The target is Cupin 2, conserved barrel domain protein, from bacteria.

Target sequence: MNATTFLDLAEQVTIPEDGTISRTLYQDSGLKVVVFGFAAGQELSEHTSSSPAIMHFIQGEAQVTLGTDRIDARPNTWVHMPAHLPHSIHAKTPVIMLLLLLKGSQ

Starting antibody Fv, numbered sequentially along each chain: VH: EVQLVQSGAEVKKPGSSVKVSCKASGGNFESGETSWVRQAPGQGLEWMGAIWPIFDSINYAQKFQGRVTITADESTSTAYMELSSLRSEDTAVYYCARSRKFTIYFAYWGQGTLVTVSS VL: NFMLTQPHSVSESPGKTVTISCTRSSGSIGSDYVQWYQQRPGSAPTTVIYEDNKRPSGVPDRFSGSIDSSSNSASLTISGLKTEDEADYYCQSYGGGGTYIVFGGGTKLTVL

A model of the two together, with the target as the first chain:
Amino acid sequence: MNATTFLDLAEQVTIPEDGTISRTLYQDSGLKVVVFGFAAGQELSEHTSSSPAIMHFIQGEAQVTLGTDRIDARPNTWVHMPAHLPHSIHAKTPVIMLLLLLKGSQ
Amino acid sequence: EVQLVQSGAEVKKPGSSVKVSCKASGGNFESGETSWVRQAPGQGLEWMGAIWPIFDSINYAQKFQGRVTITADESTSTAYMELSSLRSEDTAVYYCARSRKFTIYFAYWGQGTLVTVSS
Amino acid sequence: NFMLTQPHSVSESPGKTVTISCTRSSGSIGSDYVQWYQQRPGSAPTTVIYEDNKRPSGVPDRFSGSIDSSSNSASLTISGLKTEDEADYYCQSYGGGGTYIVFGGGTKLTVL
């Protein structure tokens, strides 16, 4: 099969004036890749995932909760989350974030 | 803007299973969380579980763990709830409820599906 | 898990104001957003308040929500009460980092 290429991840979404948008860029049985665009002040409510995940912040600043920890994410912040870790995001500025869901092969 | 249409009423025997569907129209199906909430006659609302397709996230209420299976078909914008090993106390109206994308409040509710469990 | 406790019933006359409480048994009421749902007999619930104090489009401004940290409770206030407001009202919040949902037991509002 062919490679899937995105030369500029930030160009794959347009951050809305108000609200949050996402776009699934790639998905197979082992991996789901989603890019998010958050307007300033938007939140991704605390939740869990059944898969381990990686968040990679492309643009902007956000407060992120990771279990009992809090971090101030900025461009190039990279986070690995084990499955079932509660996490949330609060965008301080407009944010573009890449999410990789690492689905178990089986 | 988003409308939720559920499958029709069902009459089931104890020990059997029921699968209720919830078809969404409008909006981006995968970005919203779909919850299943039931209401026994004369009783309050009881959360059963939820699926959030964009995150491949499924959560079940402890009470229903092992008996409930929630799935989604993104190609038809339809969520499903299957409840197995039915008992008479499972007689209830079953609702699907759906958030606006990336929020956690239920902006939209389906019309409800009456499931009657009787011998 | 925690519970959300509501009065079983409240009543008030048309034109008056009623407040329905929703008390959280453990943890802070302010930790998670509170929603309020209205359910008329024979109908599906509808949302009247979300994120503590916000109204969906189409909900009259006589519906308001508030949080009181000192009593660890949320409140739904309906002013200018109308007979059409007669319904069951449920509060709702989240627990376990968003992994589960808790509903209050419901309050029957009678408009006399």
């Amino acid at each position: 099969m062919n490679a899937t290429t995105f030369l500029d991840l930030a160009e794959q979404v347009t951050i809305p004036e108000d609200g949050t948008i996402s776009r699934t860029l790639y998905q197979d049985s082992g991996l789901k890749v989603v890019v998010f665009g958050f307007a300033a002040g938007q939140e991704l409510s605390e939740h869990t995932s059944s898969s381990p995940a990686i968040m990679h912040f492309i643009q902007g600043e956000a407060q992120v909760t990771l279990g009992t920890d809090r971090i101030d994410a900025r461009p190039n912040t990279w986070v690995h989350m084990p499955a079932h870790l509660p996490h949330s995001i609060h965008a301080k500025t407009p944010v573009i974030m890449l999410l990789l869901l690492l689905k178990g092969s089986q | 803007e988003v409308q939720l249409v559920q499958s029709g009423a069902e009459v089931k025997k104890p020990g059997s299973s029921v699968k209720v569907s919830c078809k969404a129209s409008g909006g981006n199906f995968e970005s919203g969380e779909t919850s299943w909430v039931r209401q026994a006659p004369g009783q309050g609302l009881e959360w059963m579980g939820a699926i959030w397709p964009i995150f491949d996230s499924i959560n079940y209420a402890q009470k229903f763990q092992g008996r409930v299976t929630i799935t989604a078909d993104e190609s038809t914008s339809t969520a499903y709830m299957e409840l197995s090993s039915l008992r008479s106390e499972d007689t209830a109206v079953y609702y699907c409820a759906r958030s606006r994308k990336f929020t956690i409040y239920f902006a939209y509710w389906g019309q409800g599906t009456l499931v009657t469990v009787s011998s | 898990n925690f519970m959300l406790t509501q009065p079983h019933s409240v009543s008030e006359s048309p034109g008056k104001t009623v407040t329905i409480s929703c008390t959280r048994s453990s943890g802070s009421i302010g930790s998670d957003y509170v929603q309020w749902y209205q359910q008329r007999p024979g109908s599906a619930p509808t949302t009247v308040i979300y994120e503590d104090n916000k109204r969906p489009s189409g909900v009259p401004d006589r519906f308001s929500g508030s949080i009181d940290s000192s009593s660890n409770s949320a409140s739904l206030t309906i002013s200018g009460l109308k007979t059409e407001d007669e319904a069951d009202y449920y509060c709702q919040s989240y627990g376990g980092g968003g992994t589960y949902i808790v509903f209050g037991g419901g309050t029957k509002l009678t408009v006399l």

Every structure and effect described here comes from computed predictions, not from measurement.

## Design 1

Is predicted binding worse or better with heavy-chain p.Ile54Leu, p.Asp56His and p.Ile104Val plus light-chain p.Thr99Tyr?

Prediction: Worse. Neither this antibody nor the starting one is placed reliably on the target, so contacts cannot explain why. The start remains the working design.

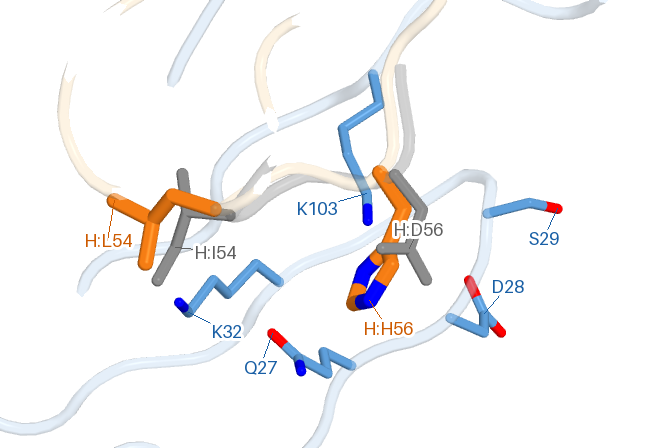
Heavy-chain p.Asp56His and p.Ile54Leu near target Gln27, Asp28, Ser29, Lys32 and Lys103, with the old binder laid onto the new pose (old side chains gray, new orange, target blue). The close-ups each come from a single predicted structure, whose polar contacts are dashed; only those that persist from model to model count as bonds in the text.

## Design 2

What is the expected effect of heavy-chain p.Phe102Gln?

Prediction: It is expected to diminish binding. CDR-H3 may need an aromatic ring here, though there is no trustworthy pose to confirm it. Phenylalanine stays.

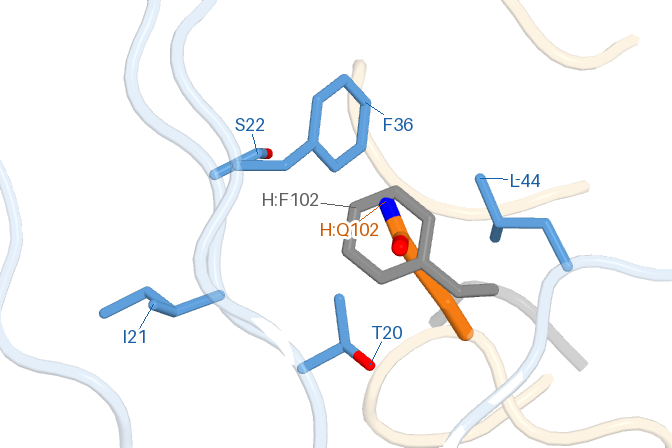
Heavy-chain p.Phe102Gln near target Thr20, Ser22, Phe36 and Leu44.

## Design 3

Would you expect light-chain p.Asp32Arg to loosen the antibody's hold?

Prediction: No, the modelled hold tightens. The complex now has a credible pose, in which this CDR-L1 arginine forms a salt bridge with target Glu46. Replacing a negative charge with a positive one plausibly suits that acidic neighbour. This becomes the working design.

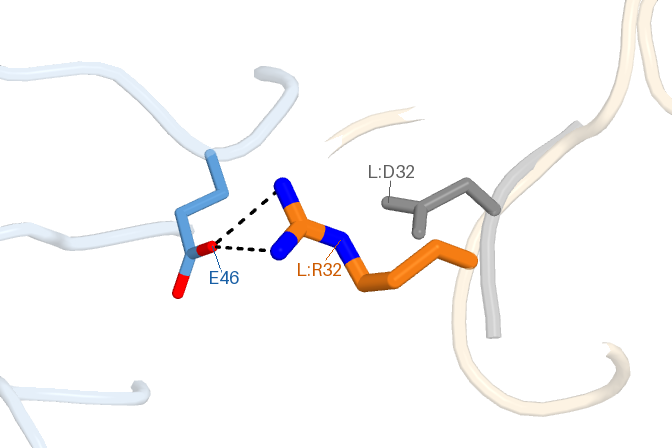
Light-chain p.Asp32Arg beside target Glu46.

## Design 4

Does heavy-chain p.Glu30Ser cost any predicted binding?

Prediction: Yes, binding is lost. The CDR-H1 glutamate grazes target Thr24 and Lys32, whereas serine makes no lasting contact. Heavy-chain Asn59 also loses its hydrogen bond to target Thr48. The glutamate stays, its reach and charge perhaps suiting the nearby lysine.

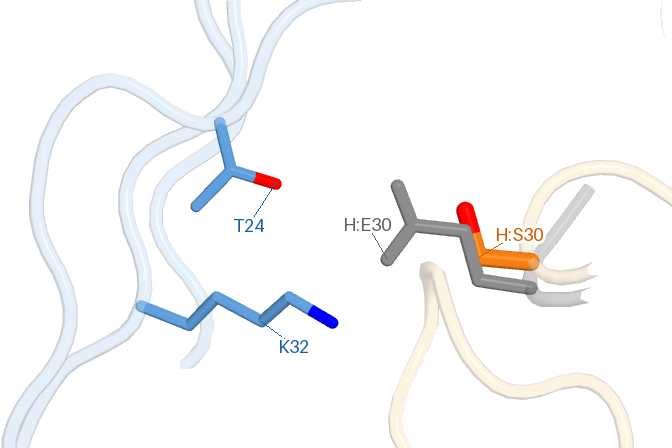
Heavy-chain p.Glu30Ser near target Thr24 and Lys32.

## Design 5

Where does a design with heavy-chain p.Trp52Leu and p.Asp56Trp stand against the working design?

Prediction: Far behind. Before these CDR-H2 edits, Trp52 rests against target Leu44 and His47, while Asp56 forms a salt bridge with target Lys32, hydrogen-bonds through its backbone to Ser50 and touches Leu101. Afterwards, no reliable pose emerges. Lost aromatic packing, added bulk or both could be responsible, and neither edit is kept.

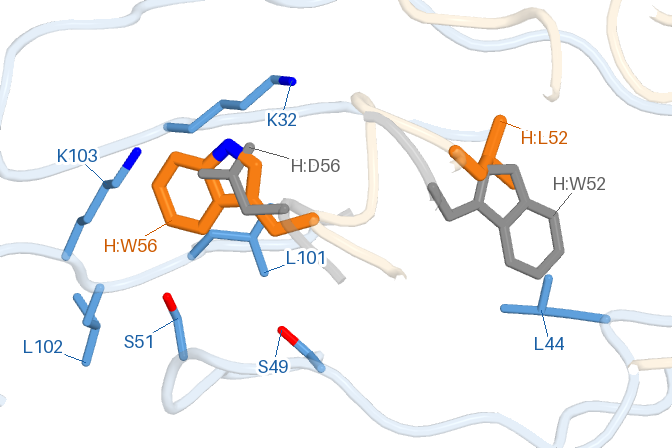
Heavy-chain p.Trp52Leu and p.Asp56Trp near target Lys32, Leu44, Ser49 and Leu101.

## Design 6

How are heavy-chain p.Phe55Leu and p.Ile104Thr predicted to affect complex formation?

Prediction: It is disfavoured. In CDR-H2, Phe55 nestles among target Phe36, Leu44, His47 and Leu99, and its backbone hydrogen-bonds to Ser49. Leucine retains only the His47 contact. In CDR-H3, either residue at position 104 lies against target Ser45.

Elsewhere, heavy-chain Phe102 gains a backbone hydrogen bond with target Ser45, heavy-chain Asp56 loses one to target Ser50, and light-chain Glu51 approaches the like-charged target Glu43. Reduced hydrophobic packing is a likely cause, though the edits are not separated. Both are dropped.

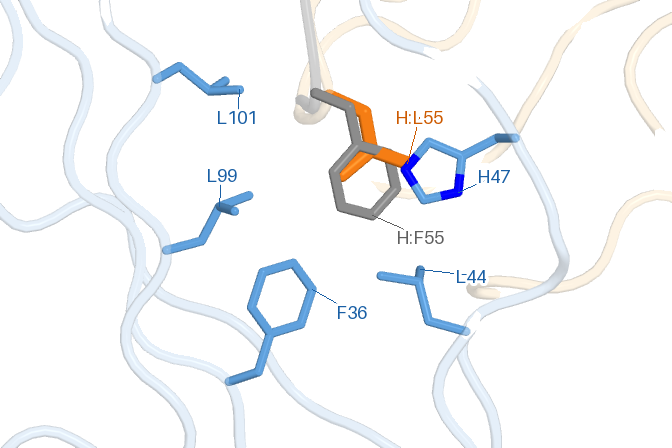
Heavy-chain p.Phe55Leu among target Phe36, Leu44, His47 and Leu99.

## Design 7

Is predicted binding worse or better with heavy-chain p.Ile54Leu and p.Phe102Tyr plus light-chain p.Thr99Gly and p.Ile101Ala?

Prediction: Better. Heavy-chain Leu54 preserves a backbone hydrogen bond to target Lys32 and contact with Val34, and also reaches Phe36. Where heavy-chain Phe102 lies against target Thr20, Ser22 and Phe36, tyrosine meets Thr20, Phe36 and Leu44, hydrogen-bonding to Ser22 and, through its backbone, Ser45. In CDR-L3, Gly99 only brushes target Thr48, and position 101 still lacks a stable contact.

Heavy-chain Asp56 gains a salt bridge with target Lys103, while heavy-chain Phe55 loses its bond to target Ser49. A ring bearing a hydroxyl seems suited to a partly polar patch, but no single edit can take the credit. All four enter the working design.

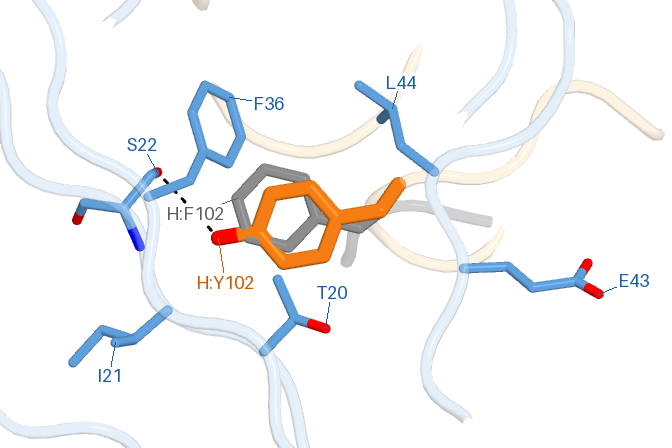
Heavy-chain p.Phe102Tyr near target Thr20, Ser22, Phe36 and Leu44.

## Design 8

What effect would you expect from heavy-chain p.Pro53Ala and p.Ser57Arg?

Prediction: They are expected to diminish binding greatly. In the working design, the Pro53 backbone hydrogen-bonds to target Lys32, and Ser57 to the backbone of target Thr48. The edited antibody cannot be placed with confidence. Alanine may relax the shape of CDR-H2, or arginine may crowd the interface. Both are discarded.

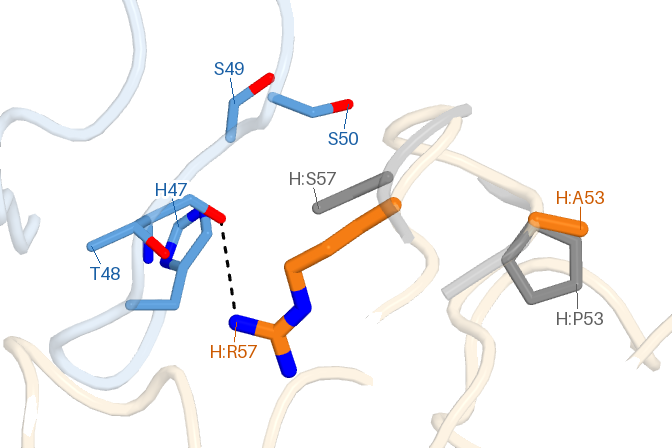
Heavy-chain p.Pro53Ala and p.Ser57Arg with target His47, Thr48, Ser49 and Ser50.

## Design 9

Would you expect heavy-chain p.Leu54Trp to loosen the hold?

Prediction: Yes, the modelled hold loosens sharply. Leucine fits against target Val34 and Phe36, whereas tryptophan leaves the pose uncertain. Its double ring is probably too large for a site that accepts leucine or isoleucine. Leucine stays.

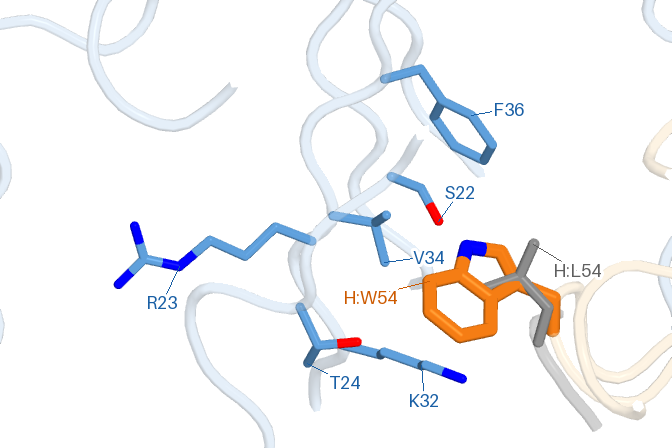
Heavy-chain p.Leu54Trp near target Thr24, Lys32, Val34 and Phe36.

## Design 10

Do heavy-chain p.Ser57Tyr and light-chain p.Gly96Ile cost any predicted binding?

Prediction: Yes, a great deal. Beforehand, the serine bonds to the backbone of target Thr48 and the CDR-L3 glycine skims target Pro86. With the larger residues, no dependable pose appears. Either site may be short of room, and the working design is unchanged.

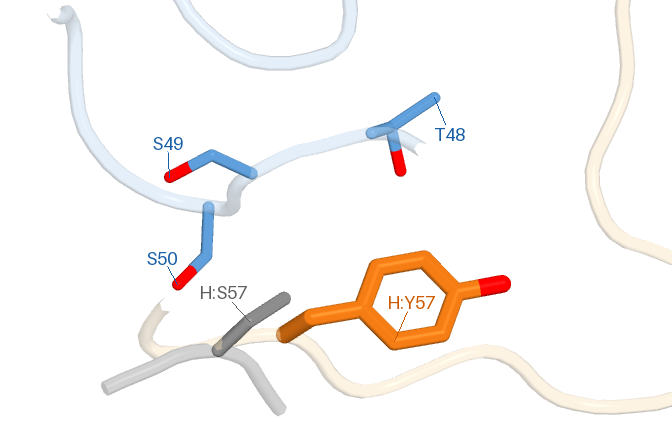
Heavy-chain p.Ser57Tyr beside target Thr48, Ser49 and Ser50.

## Design 11

Where do heavy-chain p.Phe55Tyr and p.Asp56Trp leave the antibody relative to the working design?

Prediction: Behind it. Tyr55 retains most of the ring's contacts and bonds to target Ser49, but loses Phe36. Trp56 lies against target Leu31, Lys32 and Leu101, giving up salt bridges to Lys32 and Lys103 and a hydrogen bond to Gln27. Heavy-chain Glu30 gains a hydrogen bond to target Thr24. The gains apparently fail to offset the losses, and neither edit is kept.

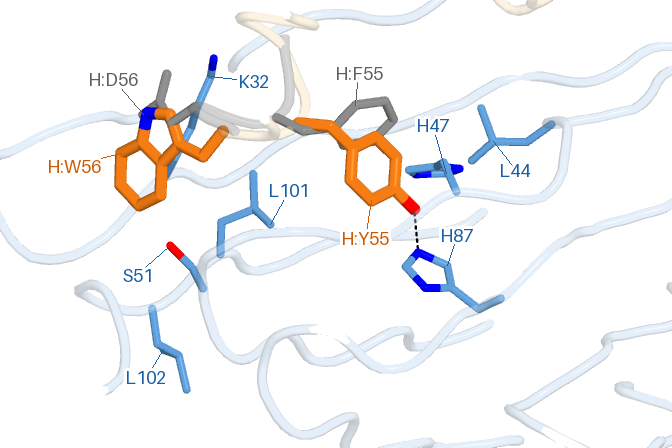
Heavy-chain p.Phe55Tyr and p.Asp56Trp near target Lys32, Leu44, His47 and Leu101.

## Design 12

What do you predict for complex formation with heavy-chain p.Lys101Pro and light-chain p.Pro56Leu?

Prediction: It is favoured. The CDR-H3 lysine's faint contact with target Thr20 disappears, the CDR-L2 position engages the target neither before nor after, and light-chain Arg32 loses packing against target Glu46. These contacts do not explain the gain, although proline might stiffen CDR-H3. Both edits are carried forward.

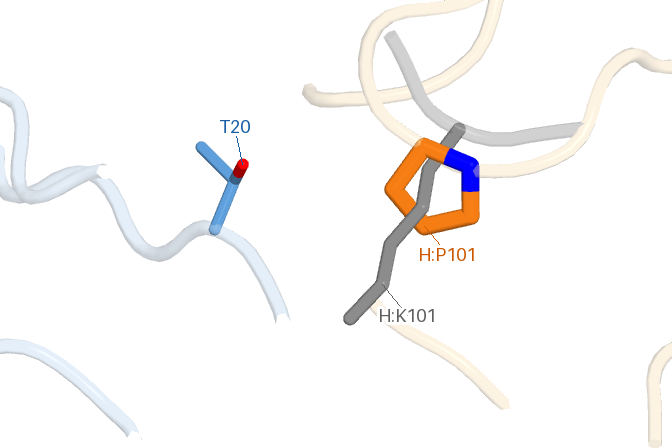
Heavy-chain p.Lys101Pro near target Thr20.

## Design 13

Is predicted binding worse or better with heavy-chain p.Glu33Arg?

Prediction: Better. Neither residue at this CDR-H1 position makes persistent contact with the target, so the charge reversal may act indirectly. Arginine joins the working design.

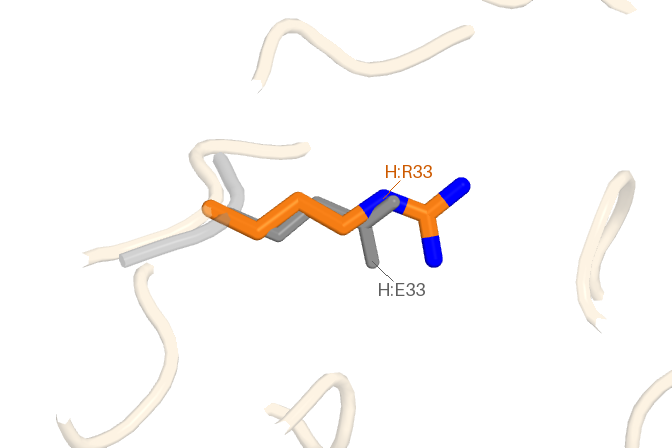
Heavy-chain p.Glu33Arg, with no target residue close enough to draw.

## Design 14

What is the expected effect of light-chain p.Gly97Arg and p.Gly99Asp?

Prediction: They are expected to diminish binding. These CDR-L3 glycines touch the target only lightly, around Thr48. Arg97 now meets target Thr48 and hydrogen-bonds to His84, while Asp99 meets target His47 and bonds to the Thr48 backbone. The added contacts do not explain the loss; burying charges or straining the loop might. Both glycines stay.

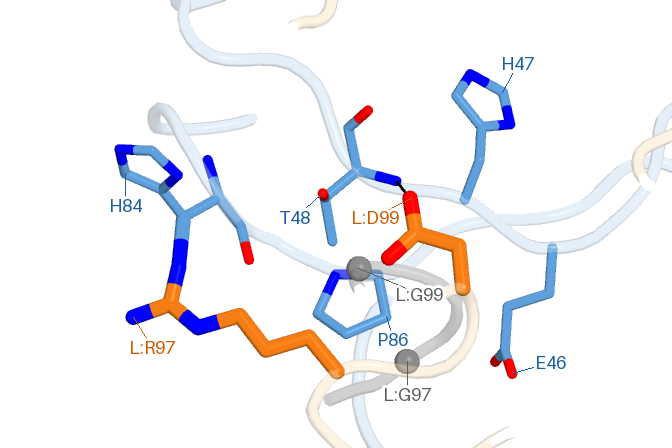
Light-chain p.Gly97Arg and p.Gly99Asp near target Glu46, His47, Thr48, His84 and Pro86.

## Design 15

Would you expect heavy-chain p.Ile58Leu and p.Phe106Ile to loosen the hold?

Prediction: No, the modelled hold tightens. Leu58 in CDR-H2 gains a glancing contact with target Ser50, while position 106 in CDR-H3 still has no regular partner.

Elsewhere in the heavy chain, Glu30 gains a hydrogen bond to target Thr24, and the Phe55 and Asp56 backbones gain bonds to target Ser49 and Ser50, respectively. Asp56 also gives up its salt bridges with target Lys32 and Lys103. The loops may be settling differently, through either edit or both. Both are kept.

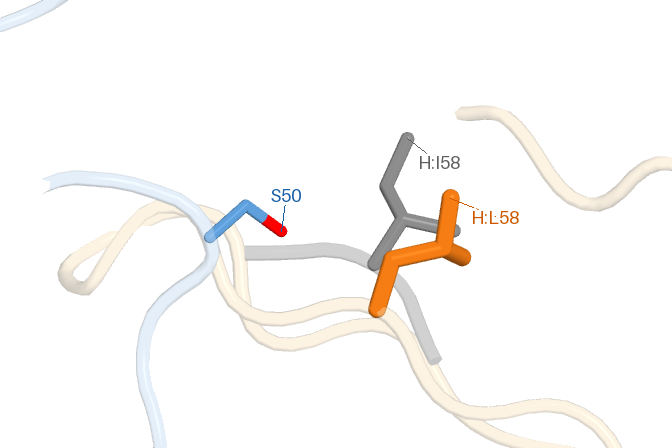
Heavy-chain p.Ile58Leu beside target Ser50.

## What the predictions favour

Design 15 is the best overall, with a confidently modelled interface and far better predicted binding than the start.

Final sequence: VH: EVQLVQSGAEVKKPGSSVKVSCKASGGNFESGRTSWVRQAPGQGLEWMGAIWPLFDSLNYAQKFQGRVTITADESTSTAYMELSSLRSEDTAVYYCARSRPYTIYIAYWGQGTLVTVSS VL: NFMLTQPHSVSESPGKTVTISCTRSSGSIGSRYVQWYQQRPGSAPTTVIYEDNKRLSGVPDRFSGSIDSSSNSASLTISGLKTEDEADYYCQSYGGGGGYAVFGGGTKLTVL

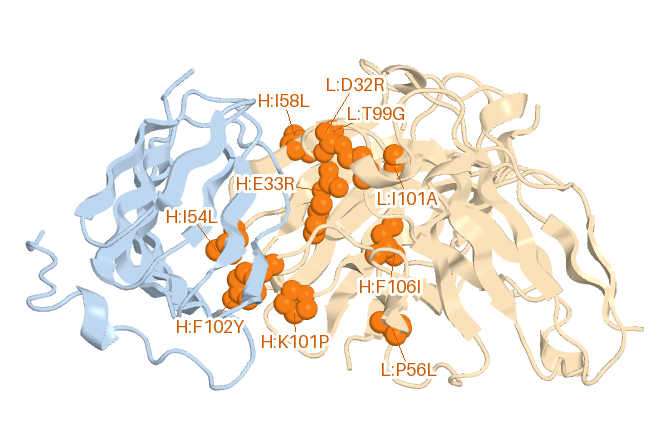
The whole final complex, with the target pale blue, the binder pale orange and side chains that differ from the start as orange spheres.

Heavy-chain CDR-H2 carries much of the interface. The predictions favour aromatic Trp52 and Phe55 against target Leu44 and His47, a medium-sized aliphatic residue at 54 against target Val34 and Phe36, and Pro53 with its backbone bonded to target Lys32. Small, polar Asp56 and Ser57 suit the target loop from Thr48 to Ser51, and the aspartate's salt bridges appear dispensable.

Around this core, they favour an aromatic residue at heavy-chain 102, where tyrosine bonds to target Ser22, and heavy-chain Ile104 against target Ser45. Complementary charges pair heavy-chain Glu30 with target Lys32, and light-chain Arg32 with target Glu46. Heavy-chain Arg33 helps without a direct contact.

The predictions argue against tryptophan at heavy-chain 54, glutamine at 102 and serine at 30. Less certainly, because those edits come in combinations, they discourage removing the rings at heavy-chain 52 and 55, adding bulk at 56 and 57, or enlarging the CDR-L3 glycines.